# Shaping a nanobody against a bacterial lysozyme

A loop tryptophan, with its broad aromatic ring, is the landmark of the site considered here. It belongs to the target, a bacterial lysozyme, and the binder is a nanobody.

Target sequence: MGYGYLIPKNEWDIYKNGITKEIAEELFLRKVPRFQENVQSKIKVDINQNQFDALVLLCYNIGEGNFNSSSVLKLVNGGSAPVYGNNIDNAWLAWNKSQGKVMQGIIKRRKCELNVYHKGVYEKW

Starting nanobody: QVQLVESGGGLVQAGGSLRLSCAASGFTSSDDPMGWYRQAPGKEREFVAAINDLVGSTYYADSVKGRFTISRDNAKNTVYLQMNSLKPEDTAVYYCAVVPASYDSEYGERIYWGQGTQVTVSS

The two are predicted to dock like this:
Amino acid sequence: MGYGYLIPKNEWDIYKNGITKEIAEELFLRKVPRFQENVQSKIKVDINQNQFDALVLLCYNIGEGNFNSSSVLKLVNGGSAPVYGNNIDNAWLAWNKSQGKVMQGIIKRRKCELNVYHKGVYEKW
Amino acid sequence: QVQLVESGGGLVQAGGSLRLSCAASGFTSSDDPMGWYRQAPGKEREFVAAINDLVGSTYYADSVKGRFTISRDNAKNTVYLQMNSLKPEDTAVYYCAVVPASYDSEYGERIYWGQGTQVTVSS
């Protein structure tokens, strides 16, 4: 299992609070291995590095329990989410609420994660 | 407070037709995907059909394509399943389902189910 890790672009507000980029990256790296291990253990098909990285970002953001039972994971593994037309983007973008409200900041984050998943584009969001 | 009420089930001879309906309440959005699943005795619940207003708005299991049609009346918040050319293999409890268009990570992904309506197809 040779998957690397990813530093999510702008997911951490640490850069805005003056912690150096090197320290922020080290703190994130220490938290990411748990989520990488979870995603590795749940993926049952071959995927490439940018797909893996995007799934780790999603898992970190929505939590392991939510990720493990998600339609996103089912679709990655070749399963079915027919109410989304078996379209992973729709299942992914559905994770867009906080405290009962659709949040534009979360929508933007999901779209950036999907750019990583589909295109390998690692942009600030 | 999502409630789904199915109706239209019953006994029908092979080759016949039935129309199921599912009235949803507690919803405020026509964007929520809705669909039908079925469960025959001793089998797992299986997908039948879904309607979603995005591109590619209707989806069907292979076993029912060409025979079943899903449609939606957004003014009544109701989804229908027109079942034609029924076969004994279609005998099952049919469940309406709705999947909210969006999720909060505090509450997770959730599917809401109706109580089910029995469809029996005799030979």

All structures and binding outcomes here are computer predictions, not measurements. Each variant is compared with the parent sequence, meaning the best design so far. Mutations are always in the nanobody, and numbering runs sequentially along each chain rather than by an antibody scheme.

## 1. Tyr59 to Arg and Ser105 to Thr

With Tyr59 to Arg in CDR2 and Ser105 to Thr in CDR3, predicted binding is diminished. Neither design has a reliable placement on the target, so contacts cannot explain the loss, and neither mutation can be singled out.

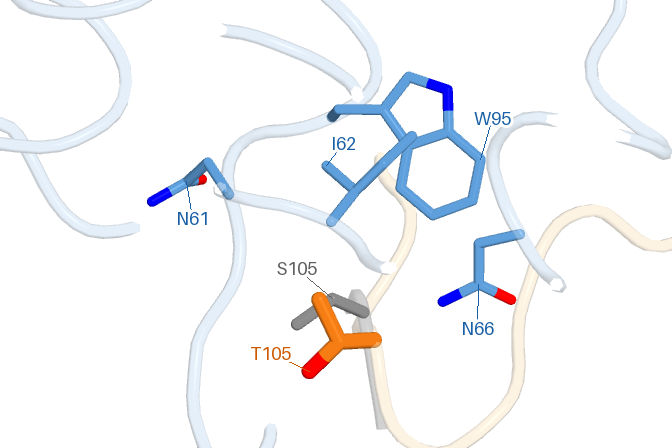
Ser105 to Thr, with the old side chain gray, the new one orange, and target Asn61, Ile62, Asn66 and Trp95 blue. In every panel, a dashed line is a polar contact in that particular model; the text goes by what most predictions agree on, which may be fewer bonds.

## 2. Asp104 to Ser

Benchmarked against the parent sequence, Asp104 to Ser ranks about equally for predicted binding. Removing this CDR3 negative charge leaves the docking uncertain, and the mutation is not kept.

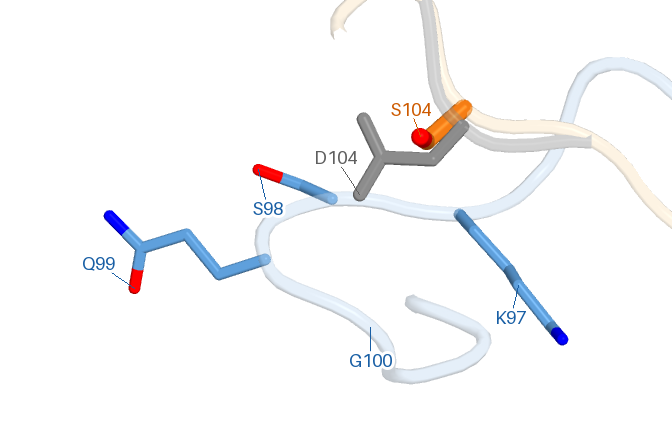
Asp104 to Ser beside target Lys97, Ser98, Gln99 and Gly100.

## 3. Pro33 to Arg and Ser102 to Val

Together, Pro33 to Arg and Ser102 to Val confer weaker predicted binding. CDR1 gains a long, positive side chain and CDR3 a branched, nonpolar one, but without a trustworthy pose the cause stays open.

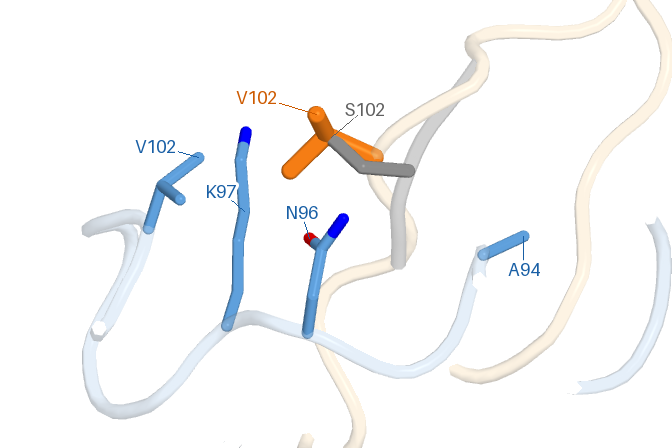
Ser102 to Val with target Ala94, Asn96, Lys97 and Val102.

## 4. Leu54 to Pro

For Leu54 to Pro, the computed change in binding is essentially none. Proline restricts the CDR2 backbone, yet the nanobody's placement remains unresolved. The starting design is still the parent sequence.

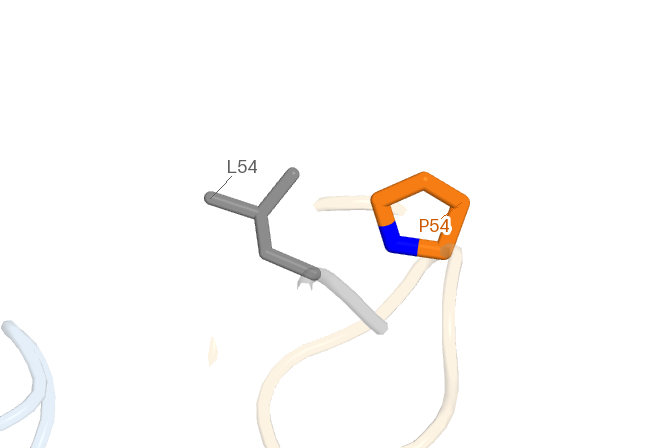
Leu54 to Pro, with the old binder laid onto the new pose and no target residue near enough to draw.

## 5. Pro100 to Ile

In the presence of Pro100 to Ile, predicted binding is greatly enhanced. The nanobody now has a defined pose, although Ile100, in CDR3, makes no consistent contact with the target. The benefit may be indirect: replacing proline could free the loop to present its other residues. This variant becomes the parent sequence.

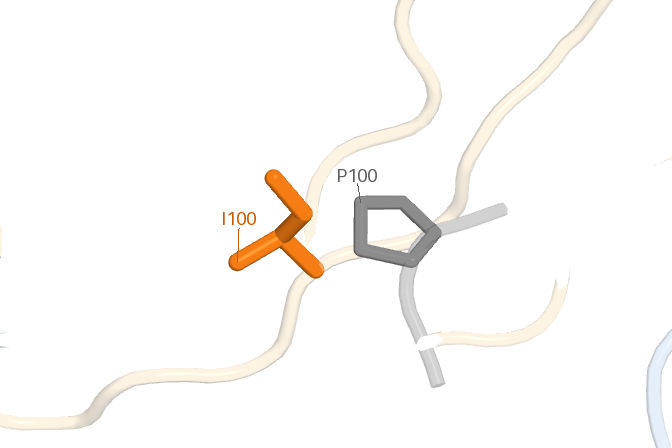
Pro100 to Ile, with no target residue near enough to draw.

## 6. Tyr59 to Arg

Compared with the new parent sequence, Tyr59 to Arg alone ranks far lower for predicted binding. The CDR2 tyrosine lies against target Tyr84 and Gly85 and hydrogen-bonds to Asn90. Arginine instead meets target Gly85 and Asn87, bonding to the Gly85 backbone.

Elsewhere, binder Pro33 and Ala50 leave target Val83, and binder Glu109 stops packing against target Ser71. Binder Pro33 and Tyr37 pick up target Ala94 and Pro82, respectively. The flat tyrosine ring probably helps keep the wider interface aligned.

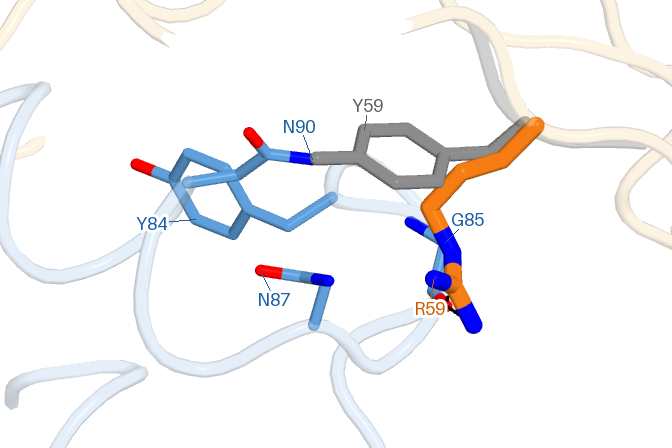
Tyr59 to Arg near target Tyr84, Gly85, Asn87 and Asn90, with the old binder laid onto the new pose.

## 7. Asp32 to Asn and Tyr59 to Arg

Judged against the parent sequence, Asp32 to Asn with Tyr59 to Arg confers diminished predicted binding. In CDR1, a salt bridge to target Lys97 becomes a hydrogen bond, while Arg59 again gives up target Tyr84 and Asn90. The loss is smaller than with Arg59 alone, so this variant does not show that the salt bridge is essential.

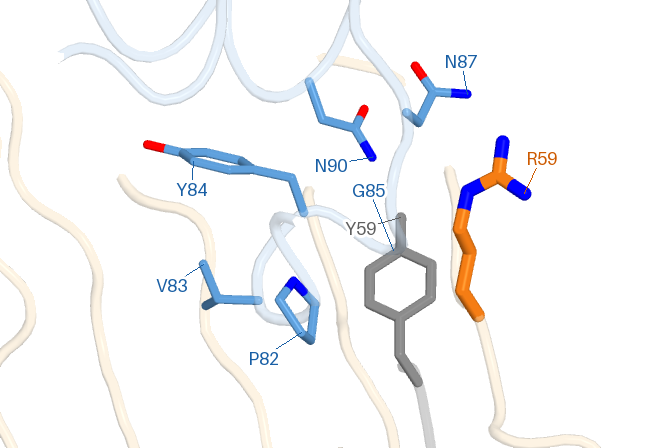
Tyr59 to Arg among target Pro82, Val83, Tyr84, Gly85, Asn87 and Asn90.

## 8. Ser29 to Leu and Tyr103 to His

With Ser29 to Leu and Tyr103 to His, modelled binding is sharply diminished. In CDR1, leucine loses serine's glancing contact with target Lys97 and Val102. In CDR3, Tyr103 nestles against target Ile62, Trp95 and Ile106, its backbone bonding to Asn66. The more polar histidine retains only Ile62 and adds a hydrogen bond to target Asn61. Polarity may suit this greasy patch poorly, but either mutation could be responsible.

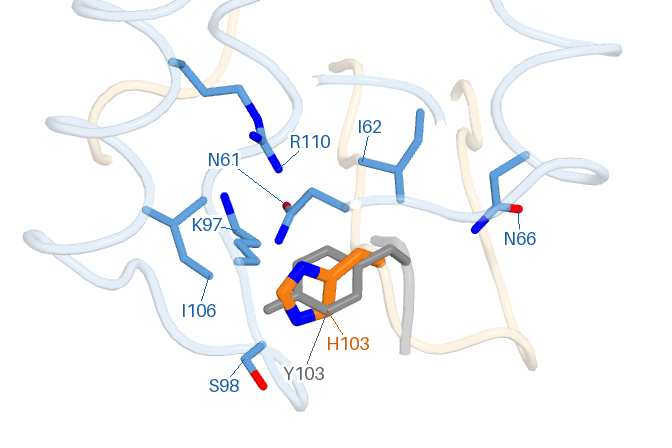
Tyr103 to His with target residues including Asn61, Ile62, Asn66 and Ile106.

## 9. Gly108 to Phe

Against the parent sequence, Gly108 to Phe ranks much lower for predicted binding. This CDR3 glycine just brushes target Asn66 and Trp95, and phenylalanine, despite its size, only grazes Asn66. Binder Tyr103 also loses its backbone bond to target Asn66 and engages Asn61, suggesting that the added bulk displaces the loop.

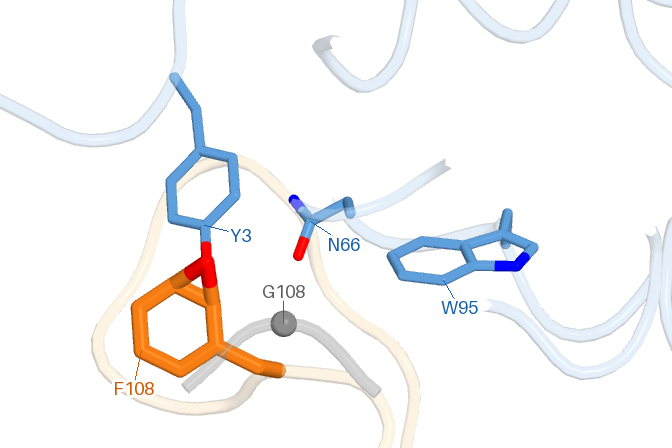
Gly108 to Phe near target Tyr3, Asn66 and Trp95.

## 10. Tyr103 to Pro

Tyr103 to Pro confers improved predicted binding and is carried forward. Proline stays against target Ile62 and Trp95 but gives up Ile106 and the bond to Asn66. Hydrogen bonds from binder Asp104 to target Ser98 and from binder Glu109 to target Tyr84 also disappear. These losses do not explain the gain; perhaps a compact, nonpolar residue fits the patch more comfortably.

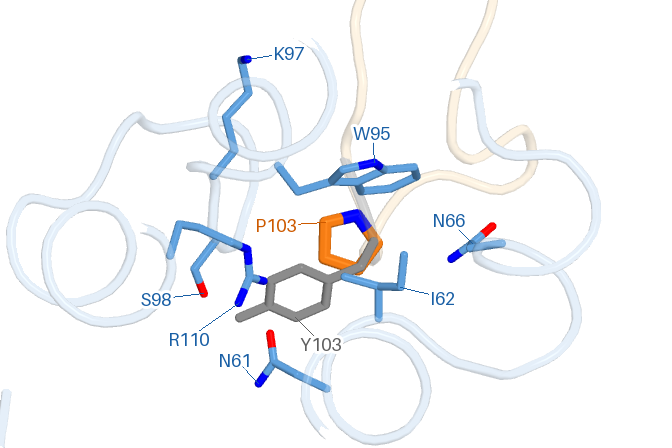
Tyr103 to Pro with target residues including Ile62, Asn66, Trp95 and Ser98.

## 11. Pro103 to Asp

For Pro103 to Asp, the predicted change in binding is a decrease. Proline's packing against target Ile62 and Trp95 gives way to faint contact with those residues, Asn66 and Lys97. A carboxylate is costly to strip of water and probably earns little back on this nonpolar surface.

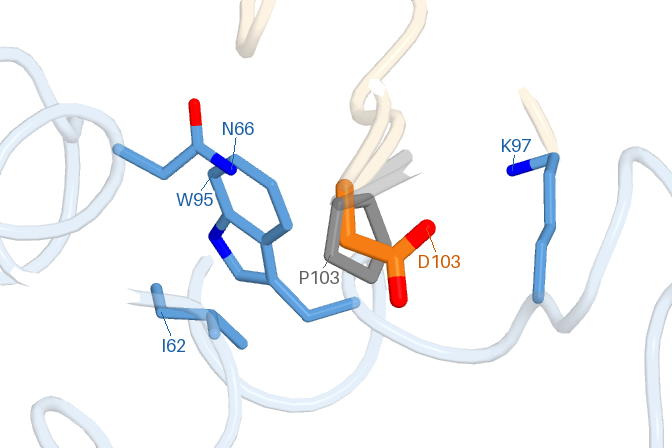
Pro103 to Asp beside target Ile62, Asn66, Trp95 and Lys97.

## 12. Ile100 to Asn and Glu109 to Ile

In the presence of Ile100 to Asn and Glu109 to Ile, predicted binding falls steeply, and no dependable pose remains. In the parent sequence's CDR3, Ile100 merely skims target Lys97, whereas Glu109 rests against target Ser70, Ser71 and Trp95 and hydrogen-bonds to the backbone and side chain of Ser71. An isoleucine side chain cannot make those bonds, though Asn100 may also contribute to the loss.

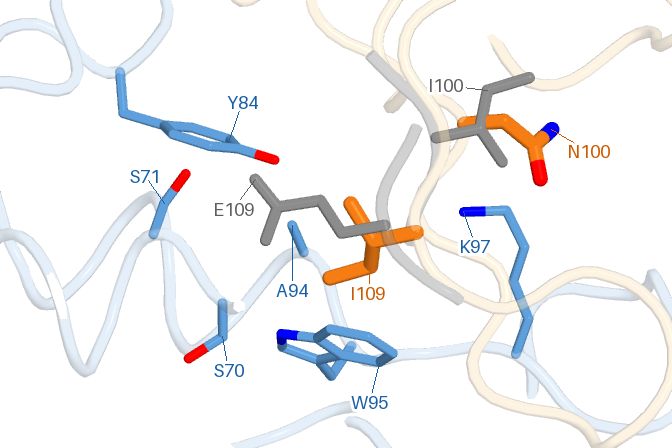
Glu109 to Ile and Ile100 to Asn, laid onto the earlier design's pose near target Ser70, Ser71, Trp95 and Lys97.

## 13. Pro103 to Ala

Benchmarked against the parent sequence, Pro103 to Ala ranks about level for predicted binding. Alanine keeps target Ile62 but loses Trp95, while binder Asp31 gains contact with target Val102. Small size and nonpolar character therefore seem to matter more than proline's ring. Pro103 stays.

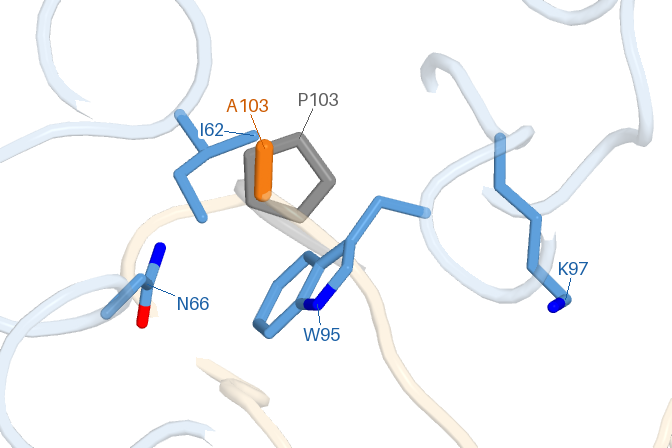
Pro103 to Ala beside target Ile62, Asn66, Trp95 and Lys97.

## 14. Glu109 to Trp

Judged against the parent sequence, Glu109 to Trp confers far weaker predicted binding. The nanobody loses its defined placement, this time through a change at position 109 alone. A bulky indole presumably cannot replace a slender side chain that lies along target Trp95 and accepts hydrogen bonds from Ser71.

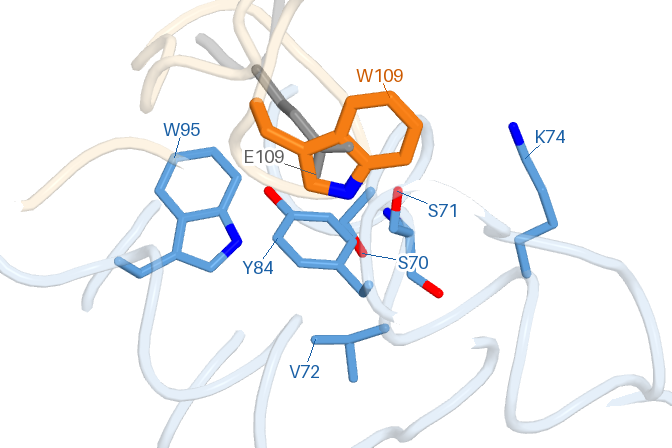
Glu109 to Trp, laid onto the earlier design's pose near target Ser70, Ser71, Tyr84 and Trp95.

## 15. Gly108 to Leu

For Gly108 to Leu, the computed effect on binding is a large decrease. Light contact with target Asn66 and Trp95 is exchanged for packing against Gly65, and binder Glu109 regains its bond to target Tyr84. These additions do not rescue the variant, and as with phenylalanine, the loop seems intolerant of bulk here.

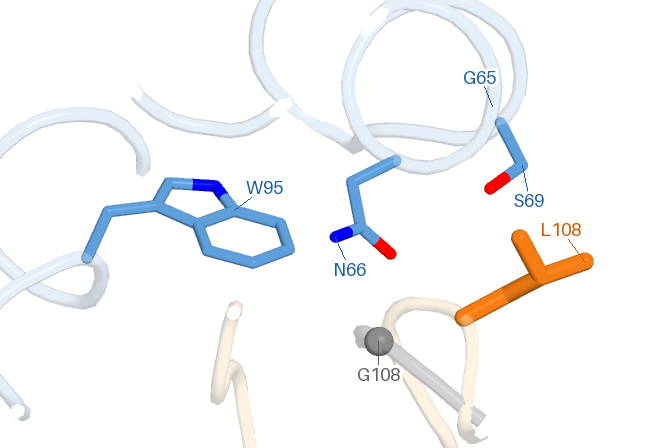
Gly108 to Leu near target Gly65, Asn66, Ser69 and Trp95.

## 16. Gly108 to Ser

With Gly108 to Ser, predicted binding is diminished, though less than with the larger residues. Serine brushes target Asn66 and Trp95 as glycine does, and binder Glu109 again bonds to target Tyr84, so contacts do not account for the loss. The loop may need a backbone shape that glycine adopts most easily.

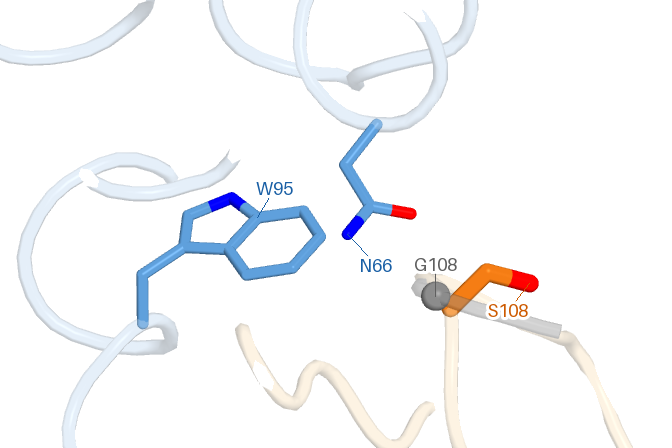
Gly108 to Ser beside target Asn66 and Trp95.

## 17. Ala101 to Tyr and Glu109 to Gln

The variant combining Ala101 to Tyr and Glu109 to Gln ranks far below the parent sequence for predicted binding, and its pose is uncertain. Ala101, in CDR3, sits against target Ala94 and Trp95, where tyrosine may not fit. Glutamine keeps glutamate's length but lacks the charge that may strengthen bonding to target Ser71. The two effects cannot be separated.

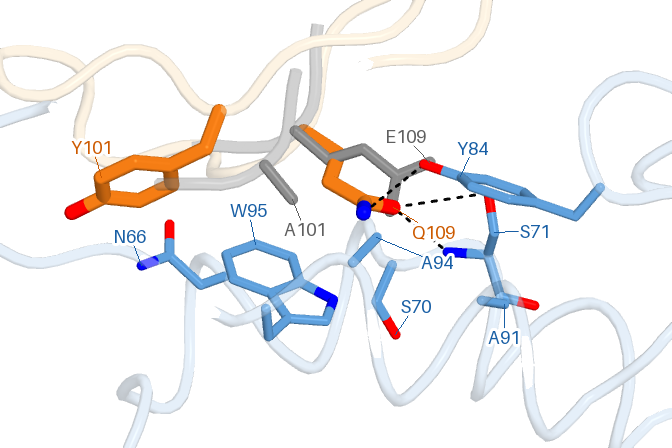
Glu109 to Gln and Ala101 to Tyr with target residues including Ser71, Tyr84, Ala94 and Trp95.

## 18. Asp31 to Asn and Ser102 to Asp

Together, Asp31 to Asn and Ser102 to Asp confer improved predicted binding, and both are kept. In CDR1, Asp31 only grazes target Asn96 and Val102, whereas neutral Asn31 settles against that valine. In CDR3, Ser102 lightly touches target Asn66, Trp95 and Lys97, whereas Asp102 presses against Lys97 and hydrogen-bonds to the backbone of target Gly100. Binder Glu109 also recovers its bond to target Tyr84. Negative charge may be better placed beside the lysine than beside the valine, but neither mutation is tested alone.

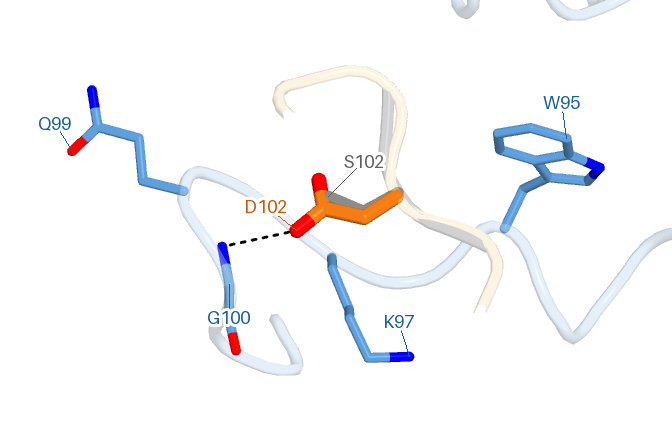
Ser102 to Asp with target Trp95, Lys97, Gln99 and Gly100.

## The resulting design and the target's preferences

The best design carries Asp31 to Asn, Pro100 to Ile, Ser102 to Asp and Tyr103 to Pro. Its predicted binding is far better than the starting nanobody's, and its interface is modelled with confidence.

Final sequence: QVQLVESGGGLVQAGGSLRLSCAASGFTSSNDPMGWYRQAPGKEREFVAAINDLVGSTYYADSVKGRFTISRDNAKNTVYLQMNSLKPEDTAVYYCAVVIADPDSEYGERIYWGQGTQVTVSS

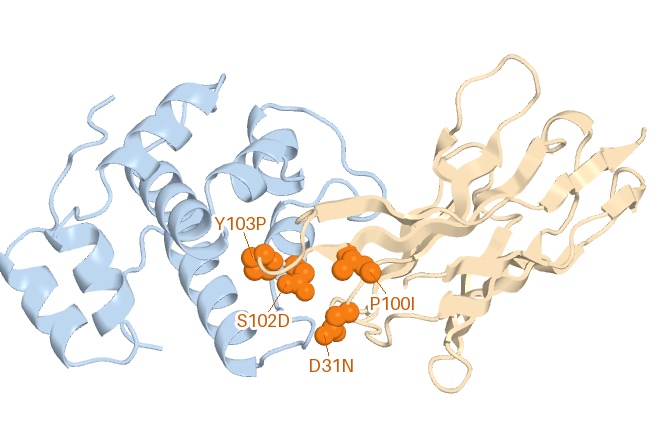
The whole final complex, with the target pale blue, the binder pale orange and side chains that differ from the start as orange spheres.

The predictions favor a CDR3 gathered around target Trp95. On the binder, that means glutamate at 109 to bond with target Ser71, a small nonpolar residue at 103 against target Ile62, and probably a small residue at 101. Binder Ile100 and Gly108 appear to support the loop's shape, while Asn31 and Asp102 are favored as a pair.

Against the target loop bearing Tyr84, the predictions prefer tyrosine to arginine at binder position 59. Binder Pro33, Phe47, Ala50 and Val99 add nonpolar cover across target Pro82 to Tyr84, though their individual contributions are untested.

The changes to avoid in the binder, by these predictions, are proline at 100, aspartate at 103, arginine at 59, added bulk at 108 and replacement of Glu109.